# Reading a Binder Interface: A Minibinder on a Dabb Family Protein

## The target and its site

The target is a Dabb family protein from an unclassified Roseivirga, and the stretch used here may be only one domain of it. The family takes its name from the dimeric alpha-beta barrel fold.

Target sequence: MRMAKVCFALLLLAMTACHSDVKIKTDSDAKASEDIIDSPFIHTVYFWFKEGVTESQIQDFAKASMNLEEIDGVQKVYDGTPAATDRPNLEKSYDYALVVLMKDLATHDAYQQDSIHLNLLAAYSGMFERVLVTDID

The site combines two kinds of surface. Helical residues supply a greasy strip, with Leu118, Leu121 and Ala122 at its heart, bordered by the polar Gln112, Gln113 and Ser125. Beside it, strand residues Val45, Phe47 and Val131, together with Phe128 from a loop, form a second hydrophobic patch. Charge sits close by, in Lys50, Glu129 and Arg130. A good partner must therefore cover oily ground while satisfying a polar rim.

The binder is a minibinder of 74 residues.

Starting sequence: QQQEQRVLQEAAKKAEELKKQGYEVRVVIMEIEDENQAEILREMLGPQFPTYVYEKEENGEKKWYFVPVFFRKQ

Co-folded model of the target and the binder:
């Protein structure tokens, strides 16, 4: 932590050396090509859960939602809760969000009907009070 | 019951109509808790698919069922 702050403050002089050493931090598990996502269709869902839904239930849903990555054509699934940011026009009233990265609209249409997606909804949609879906392409 | 039978016949008829138009069709039956859950599911699946809902009493308890009709070009 201290090293990162110092490196940031003095980056002009150590730009090539410091960043080169950090870039060599290659974990044997890290695959750089797998971190490059070429998926312009971005399907995002914001969830408001019913009163009485517990943290344990939300964690179960979040774990199950990661199975959406097994759907053919889904390249990545991210999830999260509202970040600790503070601005006037910030939407923070949702409880949980999913971001599903896909190739195109046709992939999204197939995703909608996939058994993995339908089983997730069957198992968990009883928890939902409200959802908001956004799709960008 | 009579509602279940009527709804499933409507879904099957719609599926036949779509098959005659050249679509690949899949009818699914999902147990749900109430009609609010059906509305949530419609919002997540999108308006292009026909959906049906019926209620059925099983072992003294009311249960709800959601029936989407999916279709795509072959």
């Amino acid at each position: 932590m201290r090293m990162a702050k110092v490196c940031f403050a003095l980056l002009l002089l150590a730009m090539t050396a410091c960043h080169s050493d950090v870039k060599i931090k290659t974990d044997s598990d890290a695959k750089a090509s797998e971190d490059i996502i070429d998926s312009p269709f971005i399907h995002t869902v914001y969830f408001w859960f019913k009163e009485g839904v517990t943290e344990s239930q939300i964690q179960d849903f979040a774990k199950a939602s990661m199975n959406l990555e097994e759907i053919d054509g889904v390249q990545k699934v991210y999830d999260g809760t509202p970040a600790a940011t503070d601005r006037p026009n910030l939407e923070k009233s949702y409880d949980y969000a999913l971001v599903v990265l896909m190739k195109d609209l046709a992939t999204h249409d197939a995703y909608q009907q996939d058994s993995i997606h339908l089983n997730l909804l069957a198992a968990y949609s009883g928890m939902f009070e409200r959802v908001l879906v956004t799709d960008i392409d | 019951q009579q509602q279940e039978q009527r709804v499933l016949q409507e879904a099957a008829k719609k599926a036949e109509e779509l098959k005659k138009q050249g679509y690949e069709v899949r009818v699914v039956i999902m147990e749900i808790e109430d009609e609010n859950q059906a509305e949530i599911l419609r919002e997540m699946l999108g308006p292009q698919f026909p959906t049906y809902v019926y209620e059925k009493e099983e072992n003294g308890e009311k249960k709800w069922y959601f029936v989407p009709v999916f279709f795509r070009k072959q």

Its helix 2 lies at the center of the interface. The binder's Ile40, Leu41 and Met44 cover the hydrophobic ground, and the backbones of Met44 and Leu45 hydrogen-bond to the target's Gln112. Gln37 hydrogen-bonds to Ser125, and Glu33, in the loop before the helix, forms a salt bridge with Lys50. From the strands, Met30 rests against Leu121 and Ala122, Phe70 covers Gln113 and Leu118, and the side chain of Arg26 hydrogen-bonds to the backbone of Gln113.

The structures and the effects on binding are all computed, so they are reasonable estimates from modelling rather than measurements. In each round, one or two substitutions are made in the template, the best design so far, and the result replaces it only if it is predicted to bind better.

## The loop near Asp109

Round 1 makes one substitution, Gln48Arg, in a binder loop. Binding strength for the Gln48Arg variant seems level with the template's, by prediction, so the template stays. Gln48 has no lasting contact with the target, whereas Arg48 reaches the target's Asp109 and forms a salt bridge with it. The charges match well, yet the new contact brings no predicted gain. Perhaps a salt bridge at the edge of the site adds little; the contacts alone do not settle it.

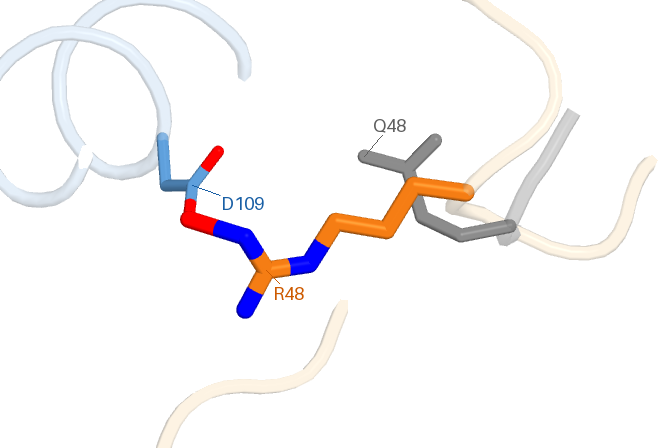
Gln48Arg beside the target's Asp109, with the old side chain in gray, the new one in orange and the target residue in blue. Throughout, dashed lines are the polar contacts of just the one model drawn; the text counts only contacts that most of the models share.

## The greasy strip and the edge of the sheet

Round 2 pairs Met30Gln on strand 1 with Arg72Gln on strand 3. Note: the pair is expected to weaken the complex with the target, and it is not carried forward. Met30 lies against the target's Leu121 and Ala122, while Gln30 keeps only a faint touch on Ala122. At the other position, Gln72 gains a hydrogen bond to Gln113, which Arg72 only grazed. A likely reason for the loss is that a polar amide suits the oily strip less well than methionine, though the pair does not separate the two effects.

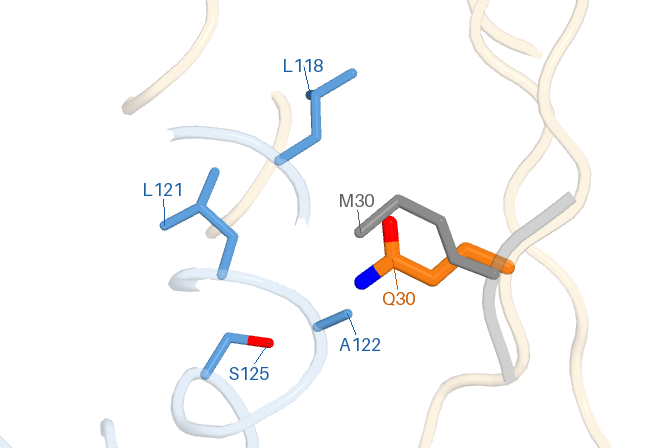
Met30Gln near the target's Leu118, Leu121, Ala122 and Ser125.

Round 3 combines Leu45Glu on helix 2 with Phe71Val on strand 3. The pair leaves the predicted hold of the binder on the target much looser than the template's, and the template is kept. Before the change, the backbone of Leu45 hydrogen-bonds to Gln112 and Phe71 skims Gln113. Afterwards the model finds no dependable placement for the binder, so there are no new contacts to interpret. A negative charge close to Leu118 and Leu121 may be part of the trouble, but the blame cannot be divided between the two substitutions.

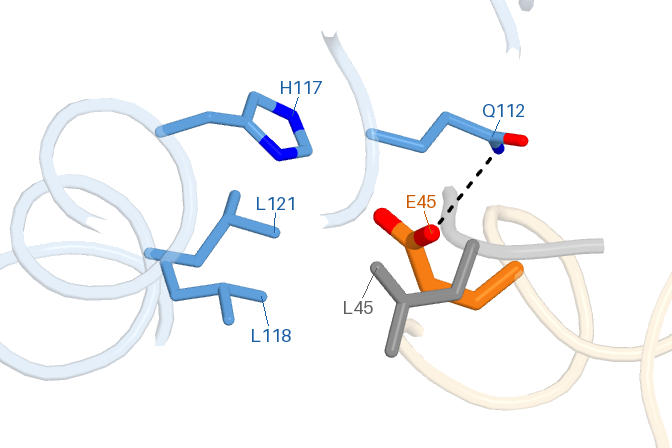
Leu45Glu near the target's Gln112, His117, Leu118 and Leu121.

## The aromatic loop position

Round 4 tests Phe49Tyr, in the loop after helix 2. Relative to the template, Phe49Tyr probably binds better, according to the prediction, and it becomes the new template. Phe49 lightly touches the target's Gln113; Tyr49 lightly touches both Gln113 and Asp109. Elsewhere, Leu41 gives up its packing against Ser125. Tyrosine keeps the aromatic ring and adds a hydroxyl, which may suit these polar neighbors, but such light contacts do not fully explain the gain.

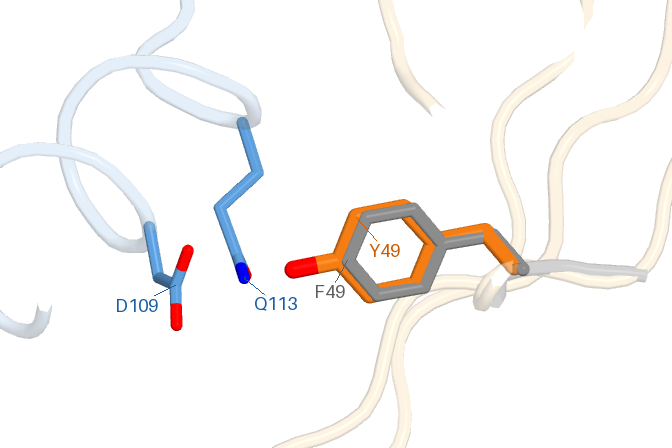
Phe49Tyr near the target's Asp109 and Gln113, with the old binder laid onto the new pose.

Round 5 places Val27Thr on strand 1 together with Tyr49Gln in the loop. Binding strength for this double variant seems much lower than for the template, as modelled, and Tyr49 stays. Residue 27 has no lasting contact with the target either before or after. Gln49 loses the light touches that Tyr49 makes on Asp109 and Gln113. Glutamine is polar but has no ring, which may matter here, although a contribution from Val27Thr cannot be excluded.

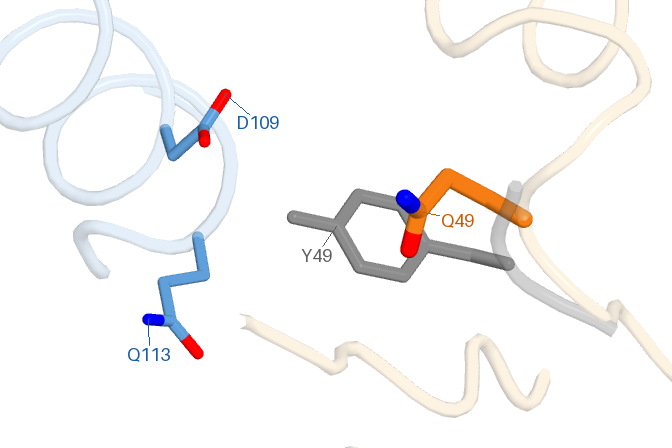
Tyr49Gln near the target's Asp109 and Gln113.

Round 6 changes the same loop residue alone, as Tyr49His. Note: Tyr49His is expected to weaken the complex with the target, so the template is unchanged. His49 makes no steady contact, and the touches on Asp109 and Gln113 disappear again. Histidine is aromatic and polar but smaller than tyrosine, so reach may count as much as ring character.

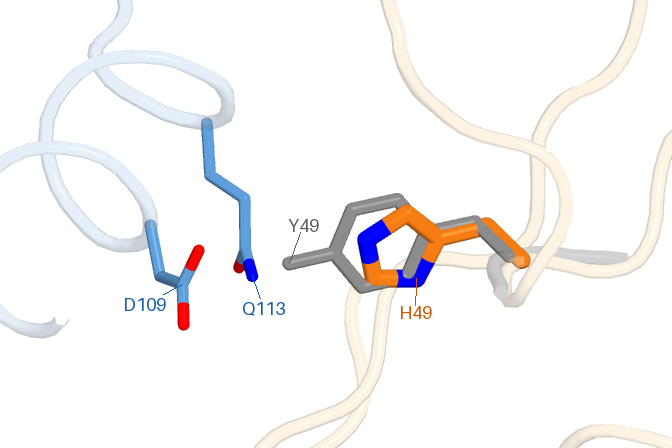
Tyr49His near the target's Asp109 and Gln113.

## The strands over Gln113 and Leu118

Round 7 joins Arg26Gln on strand 1 to Phe70Leu on strand 3. Together they leave the predicted hold of the binder on the target tighter than the template's, and both are carried forward. The direct contacts barely change: the side chain at 26 still hydrogen-bonds to the backbone of Gln113, and residue 70 still covers Gln113 and Leu118. Around them, Glu33 forms its salt bridge with Lys50, Ile40 reaches Glu129 and Leu41 packs against Ser125, while Val28 loses its packing on Leu118. Leucine may simply fit the greasy spot at Leu118 in less space than phenylalanine. The gain belongs to the pair, since neither substitution is tested alone.

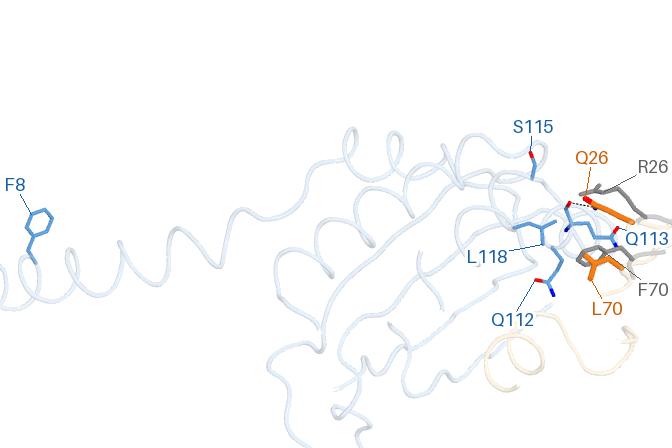
Phe70Leu and Arg26Gln near the target's Phe8, Gln112, Gln113, Ser115 and Leu118.

Round 8 turns to the neighboring strand residue with Phe71Lys. Relative to the template, Phe71Lys probably binds the same, as far as the model can tell, and the template remains. In both versions residue 71 hydrogen-bonds to the target's Gln113 through its backbone. That would explain why so different a side chain makes so little difference.

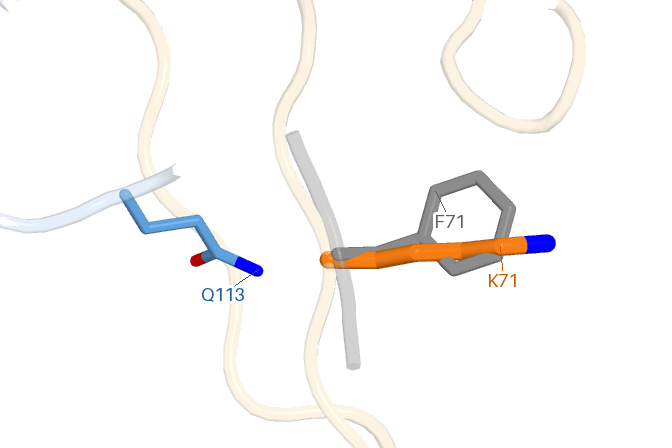
Phe71Lys near the target's Gln113.

## The hydrophobic core of the interface

Round 9 returns to strand 1 with Met30Glu. Binding strength for the Met30Glu variant seems much lower than for the template, by prediction, and Met30 is retained. Methionine packs on the target's Leu118 and Ala122; Glu30 keeps Ala122 but loses Leu118. Nearby, Ile40 trades Glu129 for Arg130. A negative charge is a poor match for this oily strip, which is the likely reason for the large loss.

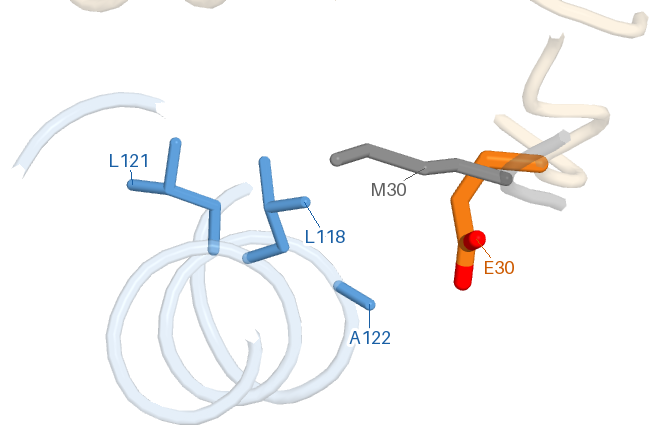
Met30Glu near the target's Leu118, Leu121 and Ala122.

Round 10 enlarges two side chains, with Val28Ile on strand 1 and Leu45Phe on helix 2. Note: the pair is expected to leave the strength of the complex with the target unchanged, and the template stays in place. Ile28 packs on Leu118, which Val28 only brushes. Phe45 keeps the backbone hydrogen bond to Gln112 and the packing on Leu121, and adds Leu118. The extra hydrophobic contact brings no predicted benefit, perhaps because this area is already well covered.

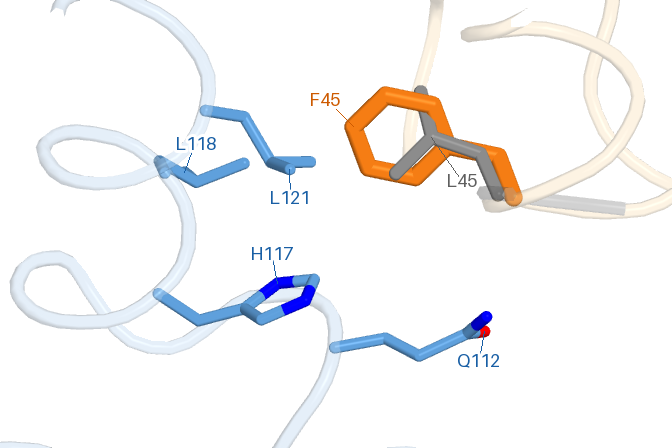
Leu45Phe near the target's Gln112, His117, Leu118 and Leu121.

Round 11 trims helix 2 with Ile40Ala. The substitution leaves the predicted hold of the binder on the target much looser than the template's, so Ile40 stays. Isoleucine packs against the target's Phe128, Glu129 and Val131; alanine reaches only Phe128. Met44 picks up Val45, but this does not make up the loss. The simplest inference is that alanine is too small to fill the space.

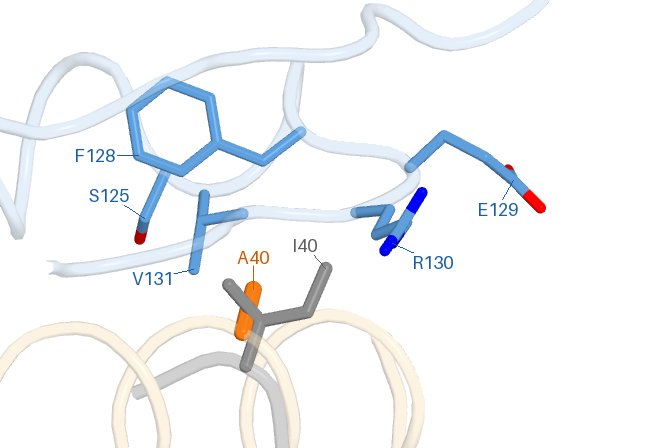
Ile40Ala near the target's Ser125, Phe128, Glu129, Arg130 and Val131.

Round 12 combines Met44Ile on helix 2 with Leu70Asp on strand 3. Relative to the template, the pair probably binds much worse, in the model's estimate, and is set aside. Ile44 keeps the backbone hydrogen bond to Gln112 and the packing on Leu121, Phe128 and Val131, but loses Phe47. Asp70 still lies against Gln113 but no longer covers Leu118. Tyr49 and Phe71 gain packing on Gln113, while Met30 loses Leu118 and Gln37 loses Gly126. A charged aspartate facing a leucine is a plausible culprit, though Met44Ile may share the blame.

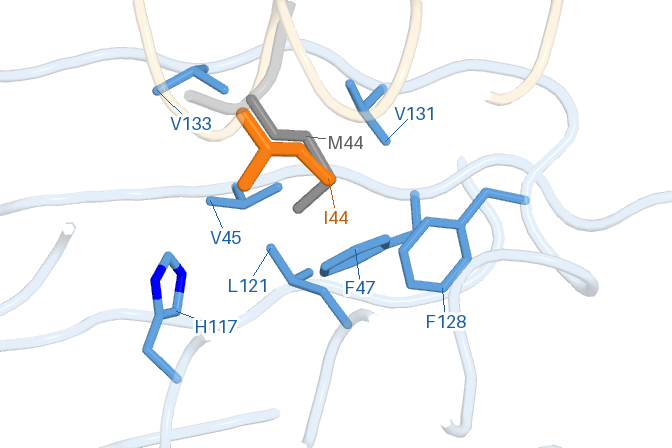
Met44Ile near the target's Val45, Phe47, His117, Leu121, Phe128, Val131 and Val133.

## The polar rim

Round 13 makes the conservative change Arg72Lys on strand 3. Binding strength for the Arg72Lys variant seems level with the template's, as computed, and the template is kept. Arg72 lightly touches the target's Ala110 and Gln113, and Lys72 keeps only the touch on Gln113. The positive charge is preserved and the contacts are slight in both cases, which fits the flat result.

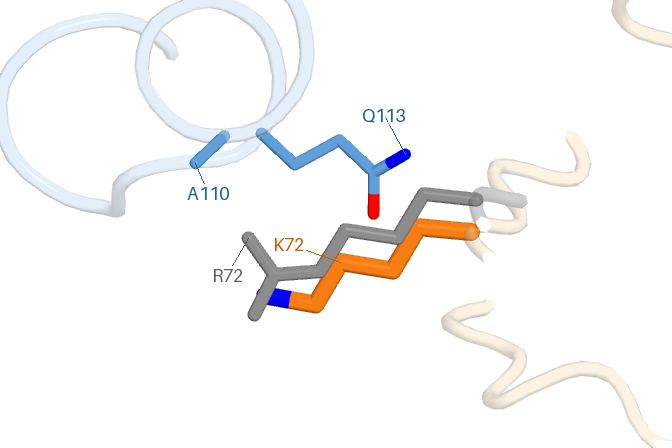
Arg72Lys near the target's Ala110 and Gln113.

Round 14 pairs Gln37Met on helix 2 with Leu70Ile on strand 3. Note: this pair is expected to weaken the complex with the target severely, so neither substitution is adopted. Gln37 hydrogen-bonds to Ser125 and packs on it and Gly126, while Leu70 covers Gln113 and Leu118. For the variant, the model offers no trustworthy arrangement at the site. Methionine cannot replace the side-chain hydrogen bond to Ser125, which may contribute, but the effect of Leu70Ile remains unseparated.

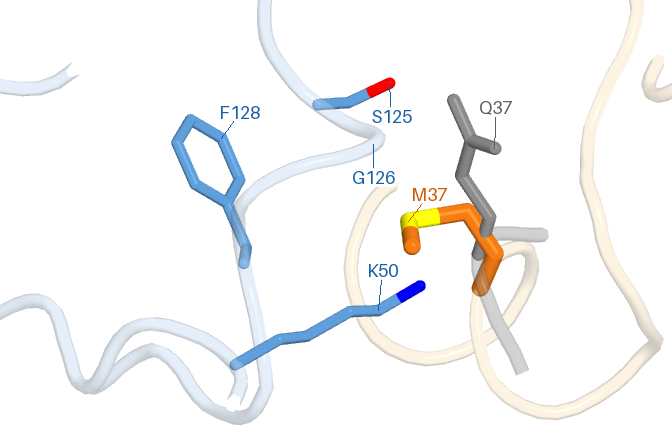
Gln37Met near the target's Lys50, Ser125, Gly126 and Phe128.

Round 15 revisits position 37 with Gln37Asn and adds Pro68Val on strand 3. The pair leaves the predicted hold of the binder on the target tighter than the template's, and both substitutions enter the new template. Asn37 keeps the hydrogen bond to Ser125 but gives up the packing on Ser125 and Gly126. Glu33 now packs on Gly126, and Asp34 takes over the salt bridge with Lys50. Residue 68 has no steady contact with the target in either form. Asparagine is shorter than glutamine but keeps its amide, which may let the neighboring loop settle closer. The credit stays with the pair.

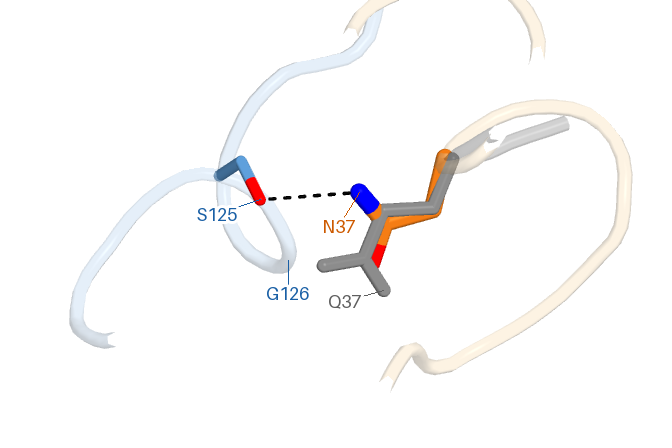
Gln37Asn near the target's Ser125 and Gly126.

## Helix 2 and the outer contacts

Round 16 introduces Glu43Pro within helix 2. Relative to the template, Glu43Pro probably binds worse, on the model's evidence, and Glu43 remains. Its light touch on the target's Val131 disappears, and so does the hydrogen bond from the side chain of Asn36 to the backbone of Glu129. Proline tends to disrupt helices, so the harm may come from a disturbed helix rather than from the faint contact lost.

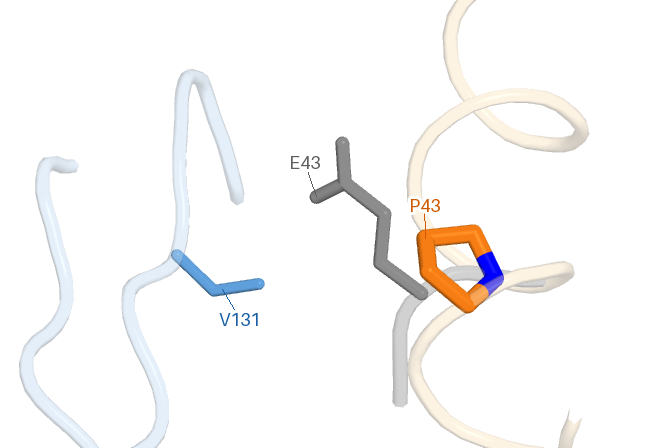
Glu43Pro near the target's Val131.

Round 17 changes Tyr49Arg in the loop and Leu70Gln on strand 3. Binding strength for this double variant seems much lower than for the template, again by prediction, and the template stands. Tyr49 now hydrogen-bonds to the target's Gln113, whereas Arg49 only packs against it. Gln70 keeps Gln113 but loses Leu118, and Ile40 loses Glu129. Replacing a greasy leucine with a polar side chain probably costs something at Leu118, but the two changes cannot be weighed separately.

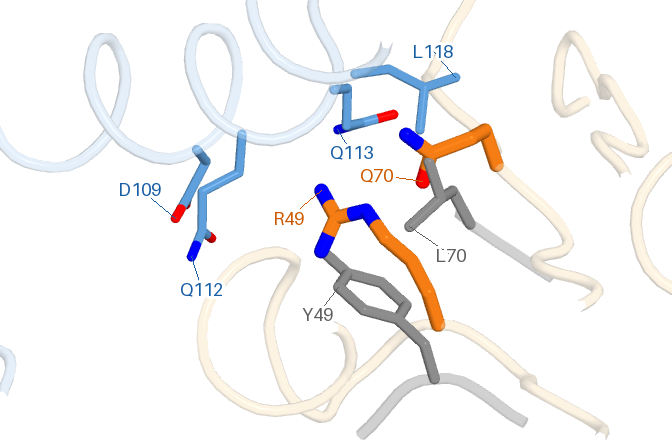
Leu70Gln and Tyr49Arg near the target's Asp109, Gln112, Gln113 and Leu118.

## The resulting design

The best design is the template from round 15. It carries Arg26Gln, Gln37Asn, Phe49Tyr, Pro68Val and Phe70Leu, and is predicted to bind far better than the starting design.

Final sequence: QQQEQRVLQEAAKKAEELKKQGYEVQVVIMEIEDENNAEILREMLGPQYPTYVYEKEENGEKKWYFVVVLFRKQ

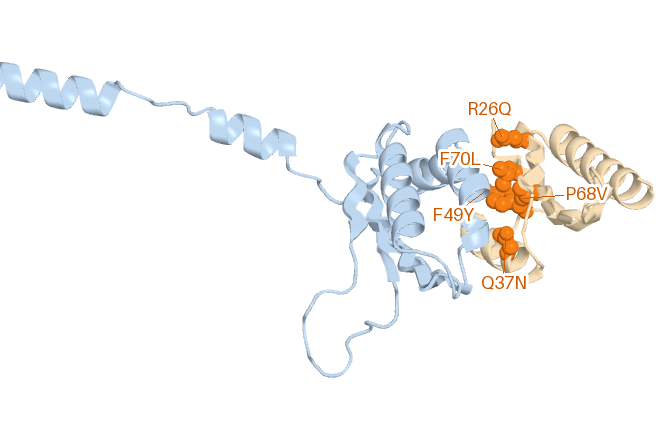
The whole final complex, with the target in pale blue, the binder in pale orange and the side chains that differ from the start as orange spheres.

## What this target wants from a binder

The predictions favor a hydrophobic center carried by helix 2 and strand 1. Position 40 calls for a side chain with the bulk of isoleucine against Phe128, Glu129 and Val131; alanine alone is costly. Position 30 favors methionine over the strip of Leu118, Leu121 and Ala122. Glutamate there is clearly unfavorable, and glutamine appears in a weaker pair. Met44 spans Phe47, Leu121, Phe128 and Val131, and its one replacement, isoleucine, is tested only alongside a risky partner. Position 45 seems to accept leucine or phenylalanine, while glutamate appears only in a failed pair.

At position 70, leucine is the favored choice over Gln113 and Leu118. Aspartate, isoleucine and glutamine all occur in much weaker variants, but always with a second change, so the lesson is strong in pattern and unproven in detail.

Around the rim, the predictions favor tyrosine at 49, near Gln113, over phenylalanine and histidine; glutamine and arginine also fare badly there, though in pairs. Asparagine at 37 keeps the hydrogen bond to Ser125 and belongs to a favorable pair, and an acidic residue at 33 or 34 can answer Lys50. Positions 48, 71 and 72 tolerate the single changes to arginine, lysine and lysine, which leaves some room for other design needs.

What to avoid follows from this: charge against the leucine strip, a cavity at position 40, and proline in the middle of helix 2. An added contact, even a well-matched salt bridge, is not by itself a predicted improvement.